Side-chain replacements in a minibinder against ubiquitin-related modifier 1

The starting design was a helical minibinder of 90 residues, modelled with its first helix lying across the target and its fourth helix meeting one edge. The target was the ubiquitin-related modifier 1 homolog from seed plants. All structures and binding changes described here came from a computer model's assessment of each interface, and none was measured.

Target sequence: MHLTLEFGGGLELLCQSTKIHSVDVKPKPGEDKLTMRDLLVWVESNLIKERPEMFMKGDSVRPGVLVLINDCDWELCGSLDTELEEKDNVVFISTLHGG

Starting binder sequence: NNGGGDSEEERRRRYLAYRQIIILIFKARKVDKNSPEFQKLINEVKYYIQVAYRNGMSKEIAEELIYKAESTDGSEESLNKIERIIAELQ

Predicted complex (target, then binder):
Amino acid sequence: MHLTLEFGGGLELLCQSTKIHSVDVKPKPGEDKLTMRDLLVWVESNLIKERPEMFMKGDSVRPGVLVLINDCDWELCGSLDTELEEKDNVVFISTLHGG
Amino acid sequence: NNGGGDSEEERRRRYLAYRQIIILIFKARKVDKNSPEFQKLINEVKYYIQVAYRNGMSKEIAEELIYKAESTDGSEESLNKIERIIAELQ
């Protein structure tokens, strides 16, 4: 599944200062859907190169990180359970909490 | 049933308004500060400050945020001041 991922608010520093990533992420074996939960696991493993605690807490993003899916706040969609589609645009924005 | 405090619904609406303000500031950083689009984004910031005020944000904080939004020159420093106030409310 081809996605565009964007990092803002300083999160790009965790990804070697690359703001926009064009990626191909596969669903879990035996599944044909990719969820935001699955995407977060992939992002942490493949794009986050340092200080993963600045991006993730537990199974989700750190509380100070906002997530947009196709310009829509994921809190209005399904958060971790949102099903992604081909060519979706996902944005991760850190707020200014603690720096 | 204490009707004198924040309701769960008011807290939720305030929370969503805070998120919208931060999203709008992120978008505003990406556009020319002299463009009509920048002014549209700042007007939307002010709209969501009013939503937050109607849903329990203090009058003092709402007035400060409106002043900063109306006086912004579009610089990172100016936009960061607005975002910092919102972030501290969460």

Along the binder's first helix, R12, Y15, L16 and R19 faced a target stretch containing D73, E75 and L76. The binder's R19, I22, I23 and F26 covered a mostly hydrophobic surface formed by target residues L66, L68, V91, I93 and T95. Farther along, binder K27 and K30 met target D71 and E6, while N80 and E83 in the fourth helix rested against target L96. Each mutant was made from the best design so far and compared with it.

The first mutant carried R to N at position 12, where the arginine had formed a salt bridge with target E75. It was a weaker predicted binder than the starting design and was set aside. The model could not place it reliably on the target. Asparagine is short and neutral, so the likely cost was the charge pairing with E75.

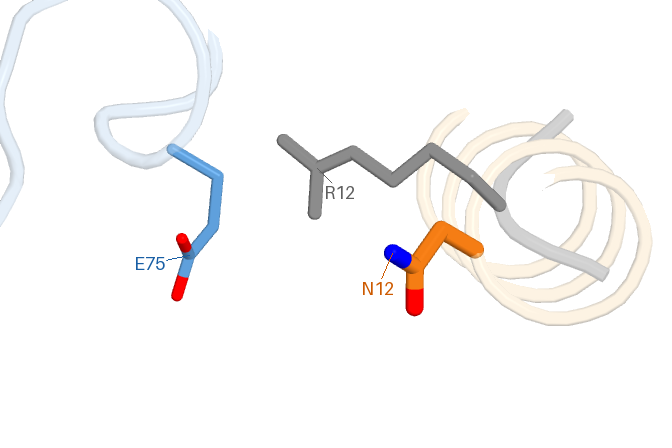
R to N at position 12 beside target E75, with the old side chain gray, the new one orange and target residues blue. Here and below, any dashes link polar atoms that lie close in one sampled model; the text counts only contacts that most of the models share.

Next came K to R at position 27, whose lysine lay against D71 in a target loop. This hurt predicted binding and was not kept. No dependable pose emerged, and because both side chains are positive, a loss of charge could not explain the result.

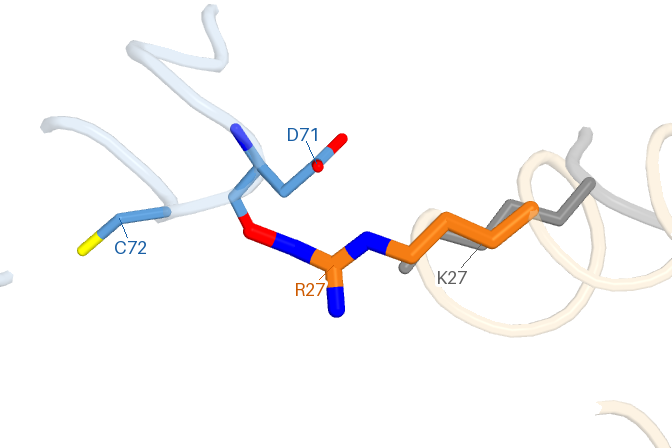
K to R at position 27, with target D71 and C72.

The replacement I to L at position 23 changed a residue that nestled against target L66, L68 and D73. It weakened the modelled interaction greatly and was dropped. The mutant's placement was uncertain, but leucine and isoleucine are the same size and differ in where they branch, which suggested that this site was sensitive to shape.

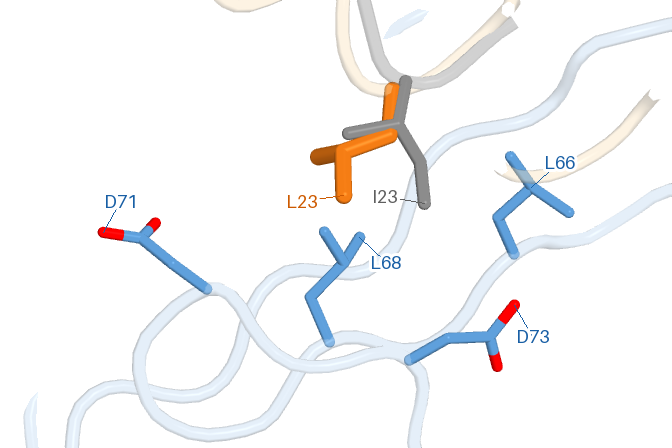
I to L at position 23, with target L66, L68, D71 and D73.

With Y to F at position 15, the binder gave up a tyrosine that both leaned on target E75 and hydrogen-bonded to it. Predicted affinity came out behind that of the starting design, which stayed in place. There was no trustworthy pose to inspect. Phenylalanine keeps the ring but lacks the hydroxyl, so that polar group probably contributed.

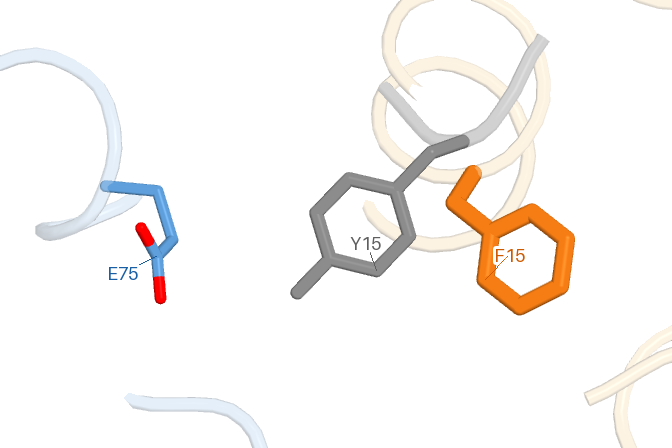
Y to F at position 15, with target E75.

The binder was then modified by F to W at position 26, where the phenylalanine sat on target strand residues V91 and I93. Its predicted affinity rose, and this mutant became the best design so far. Tryptophan kept both contacts and also reached target E6, while binder E83 gained a hydrogen bond to the backbone of target L96. The larger ring system probably covered the strand surface more fully and may have steadied the whole binder.

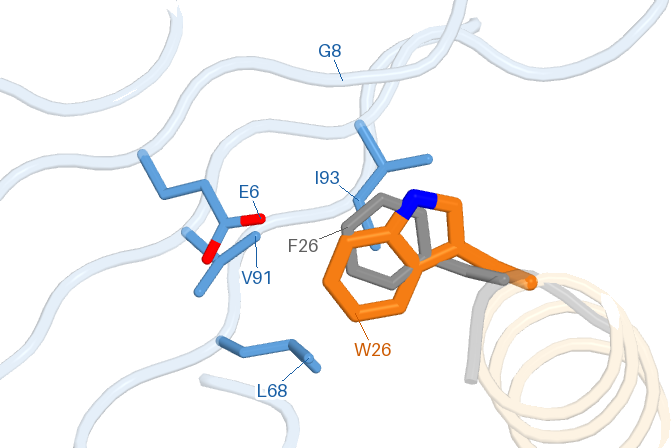
F to W at position 26, with target E6, G8, L68, V91 and I93.

In the W26 design, binder K27 formed a salt bridge with target D71, and the next mutant made the replacement K to A at position 27. Of the two, the better predicted binder was the one with lysine, which was retained. Alanine made no lasting contact with the target. Binder R12 also lost its salt bridge to target E75, and Y15 lost its packing there. Removing one charge pair may have loosened the helix several turns away.

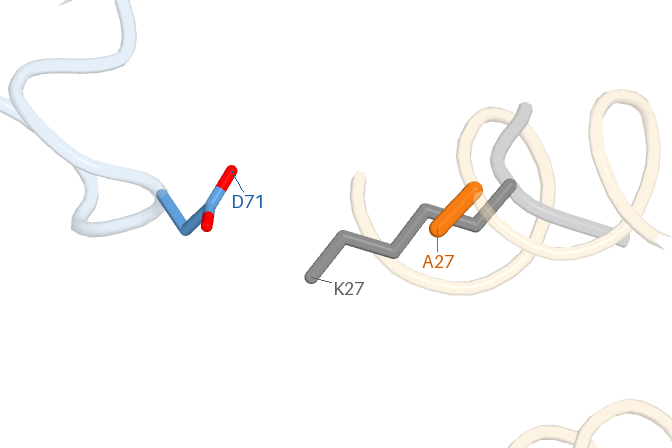
K to A at position 27, with target D71.

The replacement E to Q at position 88 altered a fourth-helix residue with no persistent target contact. The mutant was comparable to the best design so far in predicted binding and was not adopted. Glutamine stayed clear of the target too, so the missing charge presumably had no partner to lose.

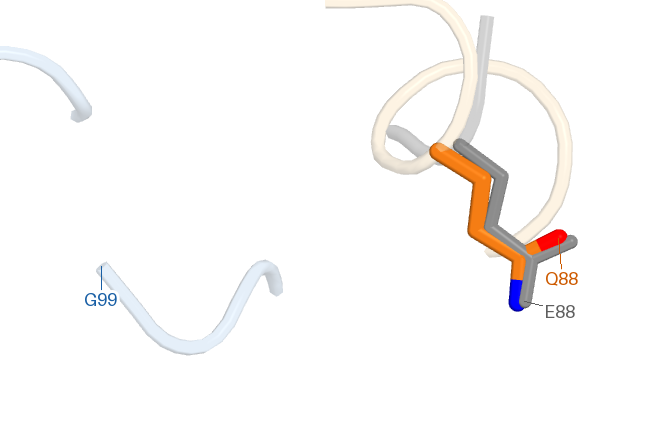
E to Q at position 88, with target G99.

Another mutant carried N to D at position 43, in the second helix and away from the interface. Predicted binding was essentially unchanged, and the asparagine stayed. Aspartate likewise found no target partner, so the added charge was probably too distant to matter.

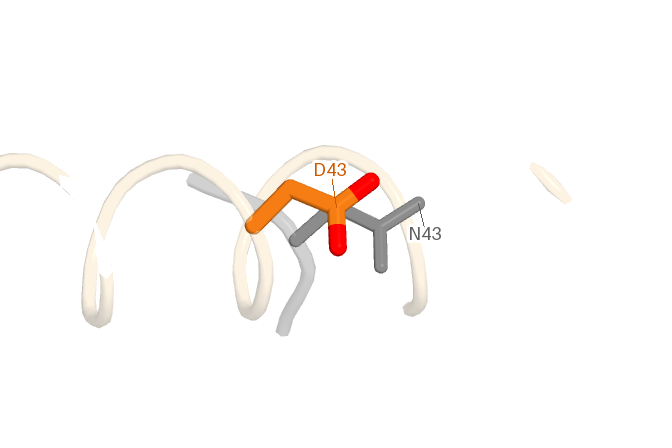
N to D at position 43, with no target residue near enough to be drawn.

The replacement K to R at position 27 was then tried in the W26 design, where the lysine paired with target D71. It left the modelled interaction about the same and was not carried forward. Arginine hydrogen-bonded to the backbone of D71, perhaps making up for the lost salt bridge. The same replacement had hurt the starting design, so its effect appeared to depend on the rest of the interface, and in neither setting did it surpass lysine.

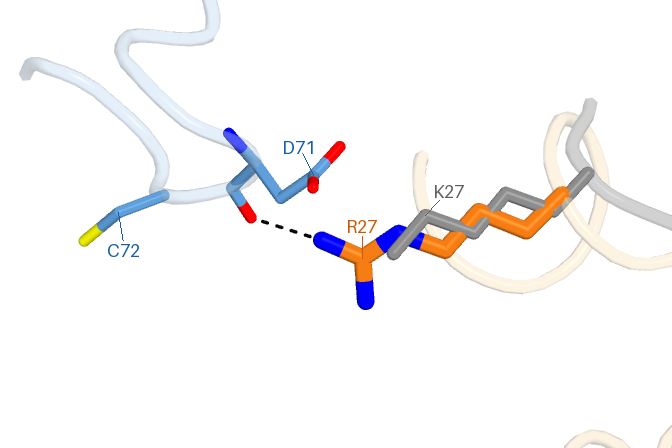
K to R at position 27 in the W26 design, with target D71 and C72.

With R to Q at position 19, the change fell on an arginine that lay against target L66 and E75 and formed a salt bridge with D73. Predicted affinity came out far behind the best design so far, and the mutant was discarded. The model found no convincing pose. Glutamine can make hydrogen bonds, but it probably lacked the reach and charge needed beside these acidic residues.

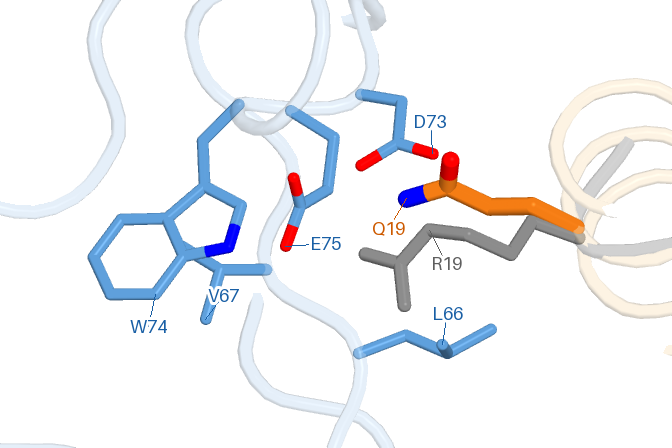
R to Q at position 19, overlaid on the earlier design's pose, with target L66, V67, D73, W74 and E75.

The binder was next modified by W to L at position 26, removing the rings that rested on target E6, V91 and I93. Its predicted affinity fell sharply, so tryptophan stayed. This mutant could not be positioned with confidence. Since tryptophan had outdone both phenylalanine and leucine, the site seemed to reward a broad aromatic face more than hydrophobicity alone.

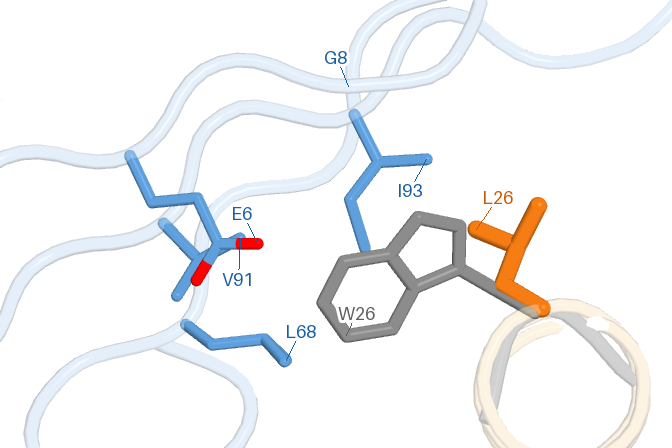
W to L at position 26, overlaid on the earlier design's pose, with target E6, G8, L68, V91 and I93.

The replacement E to L at position 88 returned to the glutamate that had no regular target partner. Between this mutant and the best design so far, neither was clearly the better predicted binder, and glutamate remained. Leucine did not engage the target either. Charged, polar and hydrophobic side chains had all fared alike, as expected outside the interface.

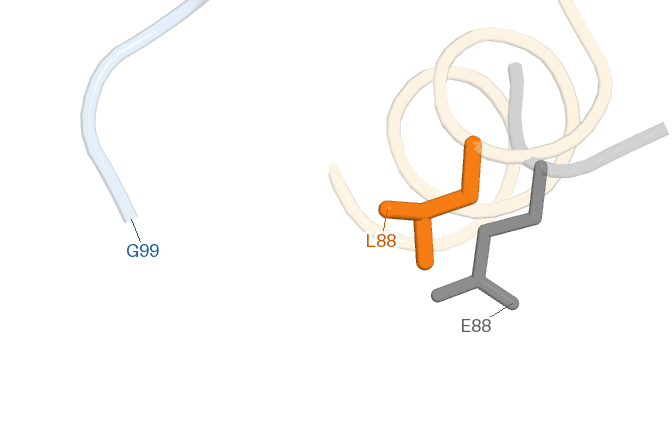
E to L at position 88, with target G99.

Another mutant carried R to M at position 19, replacing the arginine that bridged to target D73 and touched L66 and E75. It was a far weaker predicted binder and was dropped, again without a reliable pose. Methionine can mimic arginine's hydrocarbon stem but not its charged tip. Together with the glutamine result, this pointed to a need for a long, positive side chain.

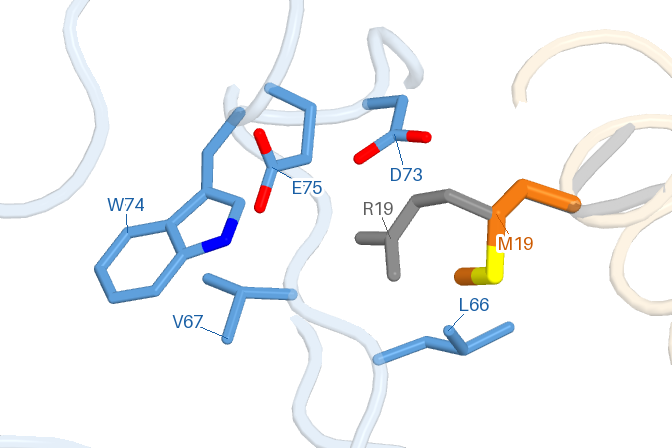
R to M at position 19, overlaid on the earlier design's pose, with target L66, V67, D73, W74 and E75.

Next came Y to N at position 15, where the tyrosine in the W26 design lay against target E75. It hurt predicted binding and was not kept. Asparagine held no contact with the target, and binder R12 lost both its salt bridge and its backbone hydrogen bond to E75, although binder K27 gained packing against target D71. Neither a plain ring nor a short polar group had matched tyrosine, which suggested that its reach and hydroxyl worked together.

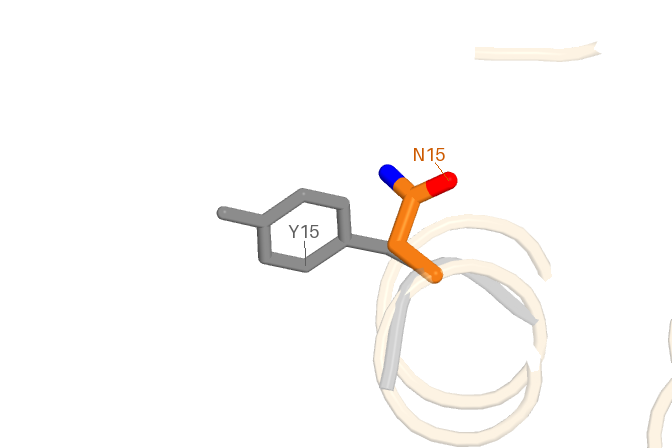
Y to N at position 15, with the old binder overlaid on the new pose and no target residue near enough to be drawn.

The replacement L to Q at position 16 changed a leucine that sat against L76 in a target helix. It weakened the modelled interaction, so leucine was retained. Glutamine only grazed target D73 and E75. Binder R19 gained a salt bridge to E75, but R12 and Y15 lost their hold on that residue. The leucine pair had probably kept this end of the helix seated.

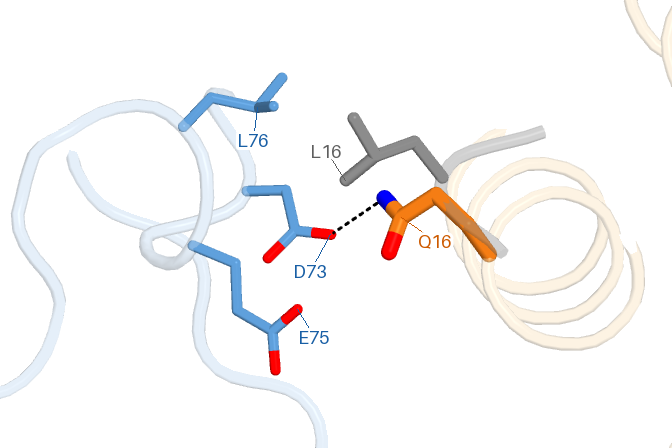
L to Q at position 16, with target D73, E75 and L76.

With A to V at position 87, the change fell on a fourth-helix alanine that made no consistent target contact. Predicted affinity came out ahead, and this mutant, carrying W26 and V87, became the best design so far. Valine lightly brushed T95 and L96 in the loop near the target's C terminus. Its extra bulk may have filled a small gap, though such light contact explained the gain only in part.

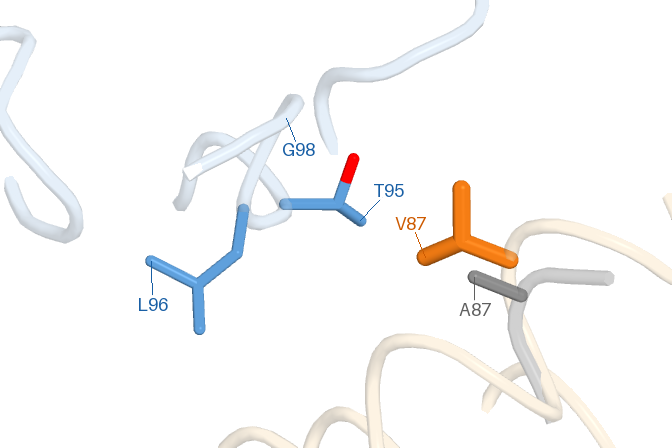
A to V at position 87, with target T95, L96 and G98.

The binder was then modified by I to L at position 22, where the isoleucine touched target L66 and T95. Its predicted affinity rose, and the replacement was kept. Leucine stayed against T95 but no longer packed against L66, so the contacts did not explain the gain. Leucine's greater preference for helices was one possible reason, although the same swap at position 23 had been costly.

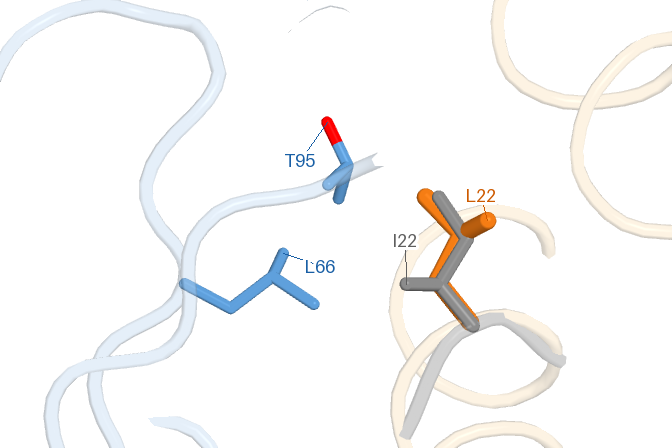
I to L at position 22, with target L66 and T95.

The best design overall combined F to W at position 26, A to V at position 87 and I to L at position 22. It was predicted to bind far better than the starting design, and its interface was modelled with confidence. In this complex, binder V87 rested against target H97.

Final binder sequence: NNGGGDSEEERRRRYLAYRQILILIWKARKVDKNSPEFQKLINEVKYYIQVAYRNGMSKEIAEELIYKAESTDGSEESLNKIERIIVELQ

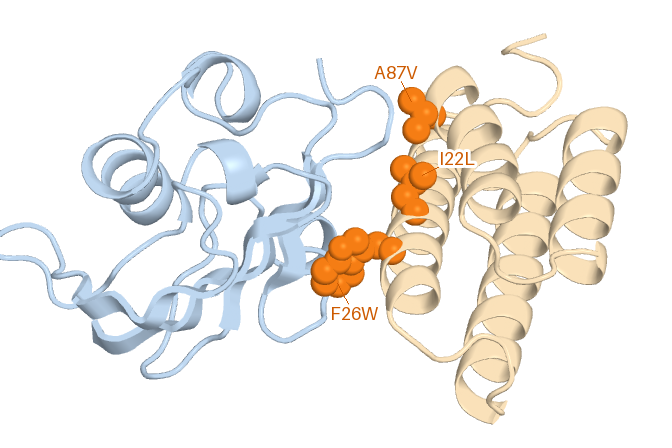
The whole final complex, with the target pale blue, the binder pale orange and the side chains that differ from the start as orange spheres.

Taken together, the predictions favored a helix that covered the target's hydrophobic strand surface and offered positive side chains to the surrounding acids. The binder positions most sensitive to replacement were 19, 23 and 26. They favored arginine paired with target D73, isoleucine against target L68, and tryptophan across target E6, V91 and I93. Support came from binder R12 and Y15 at target E75, binder L16 at target L76, and binder K27 at target D71. Binder K30, N80 and E83 also made contacts but were never varied.

Near the target's T95 to H97 loop, the predictions preferred leucine at binder position 22 and valine at 87, while the replacements tried at 43 and 88 made little difference. They argued against removing positive charge at 12, 19 or 27, giving up the tyrosine at 15, making 16 polar, shrinking the aromatic side chain at 26, or assuming that leucine could stand in for isoleucine at 23.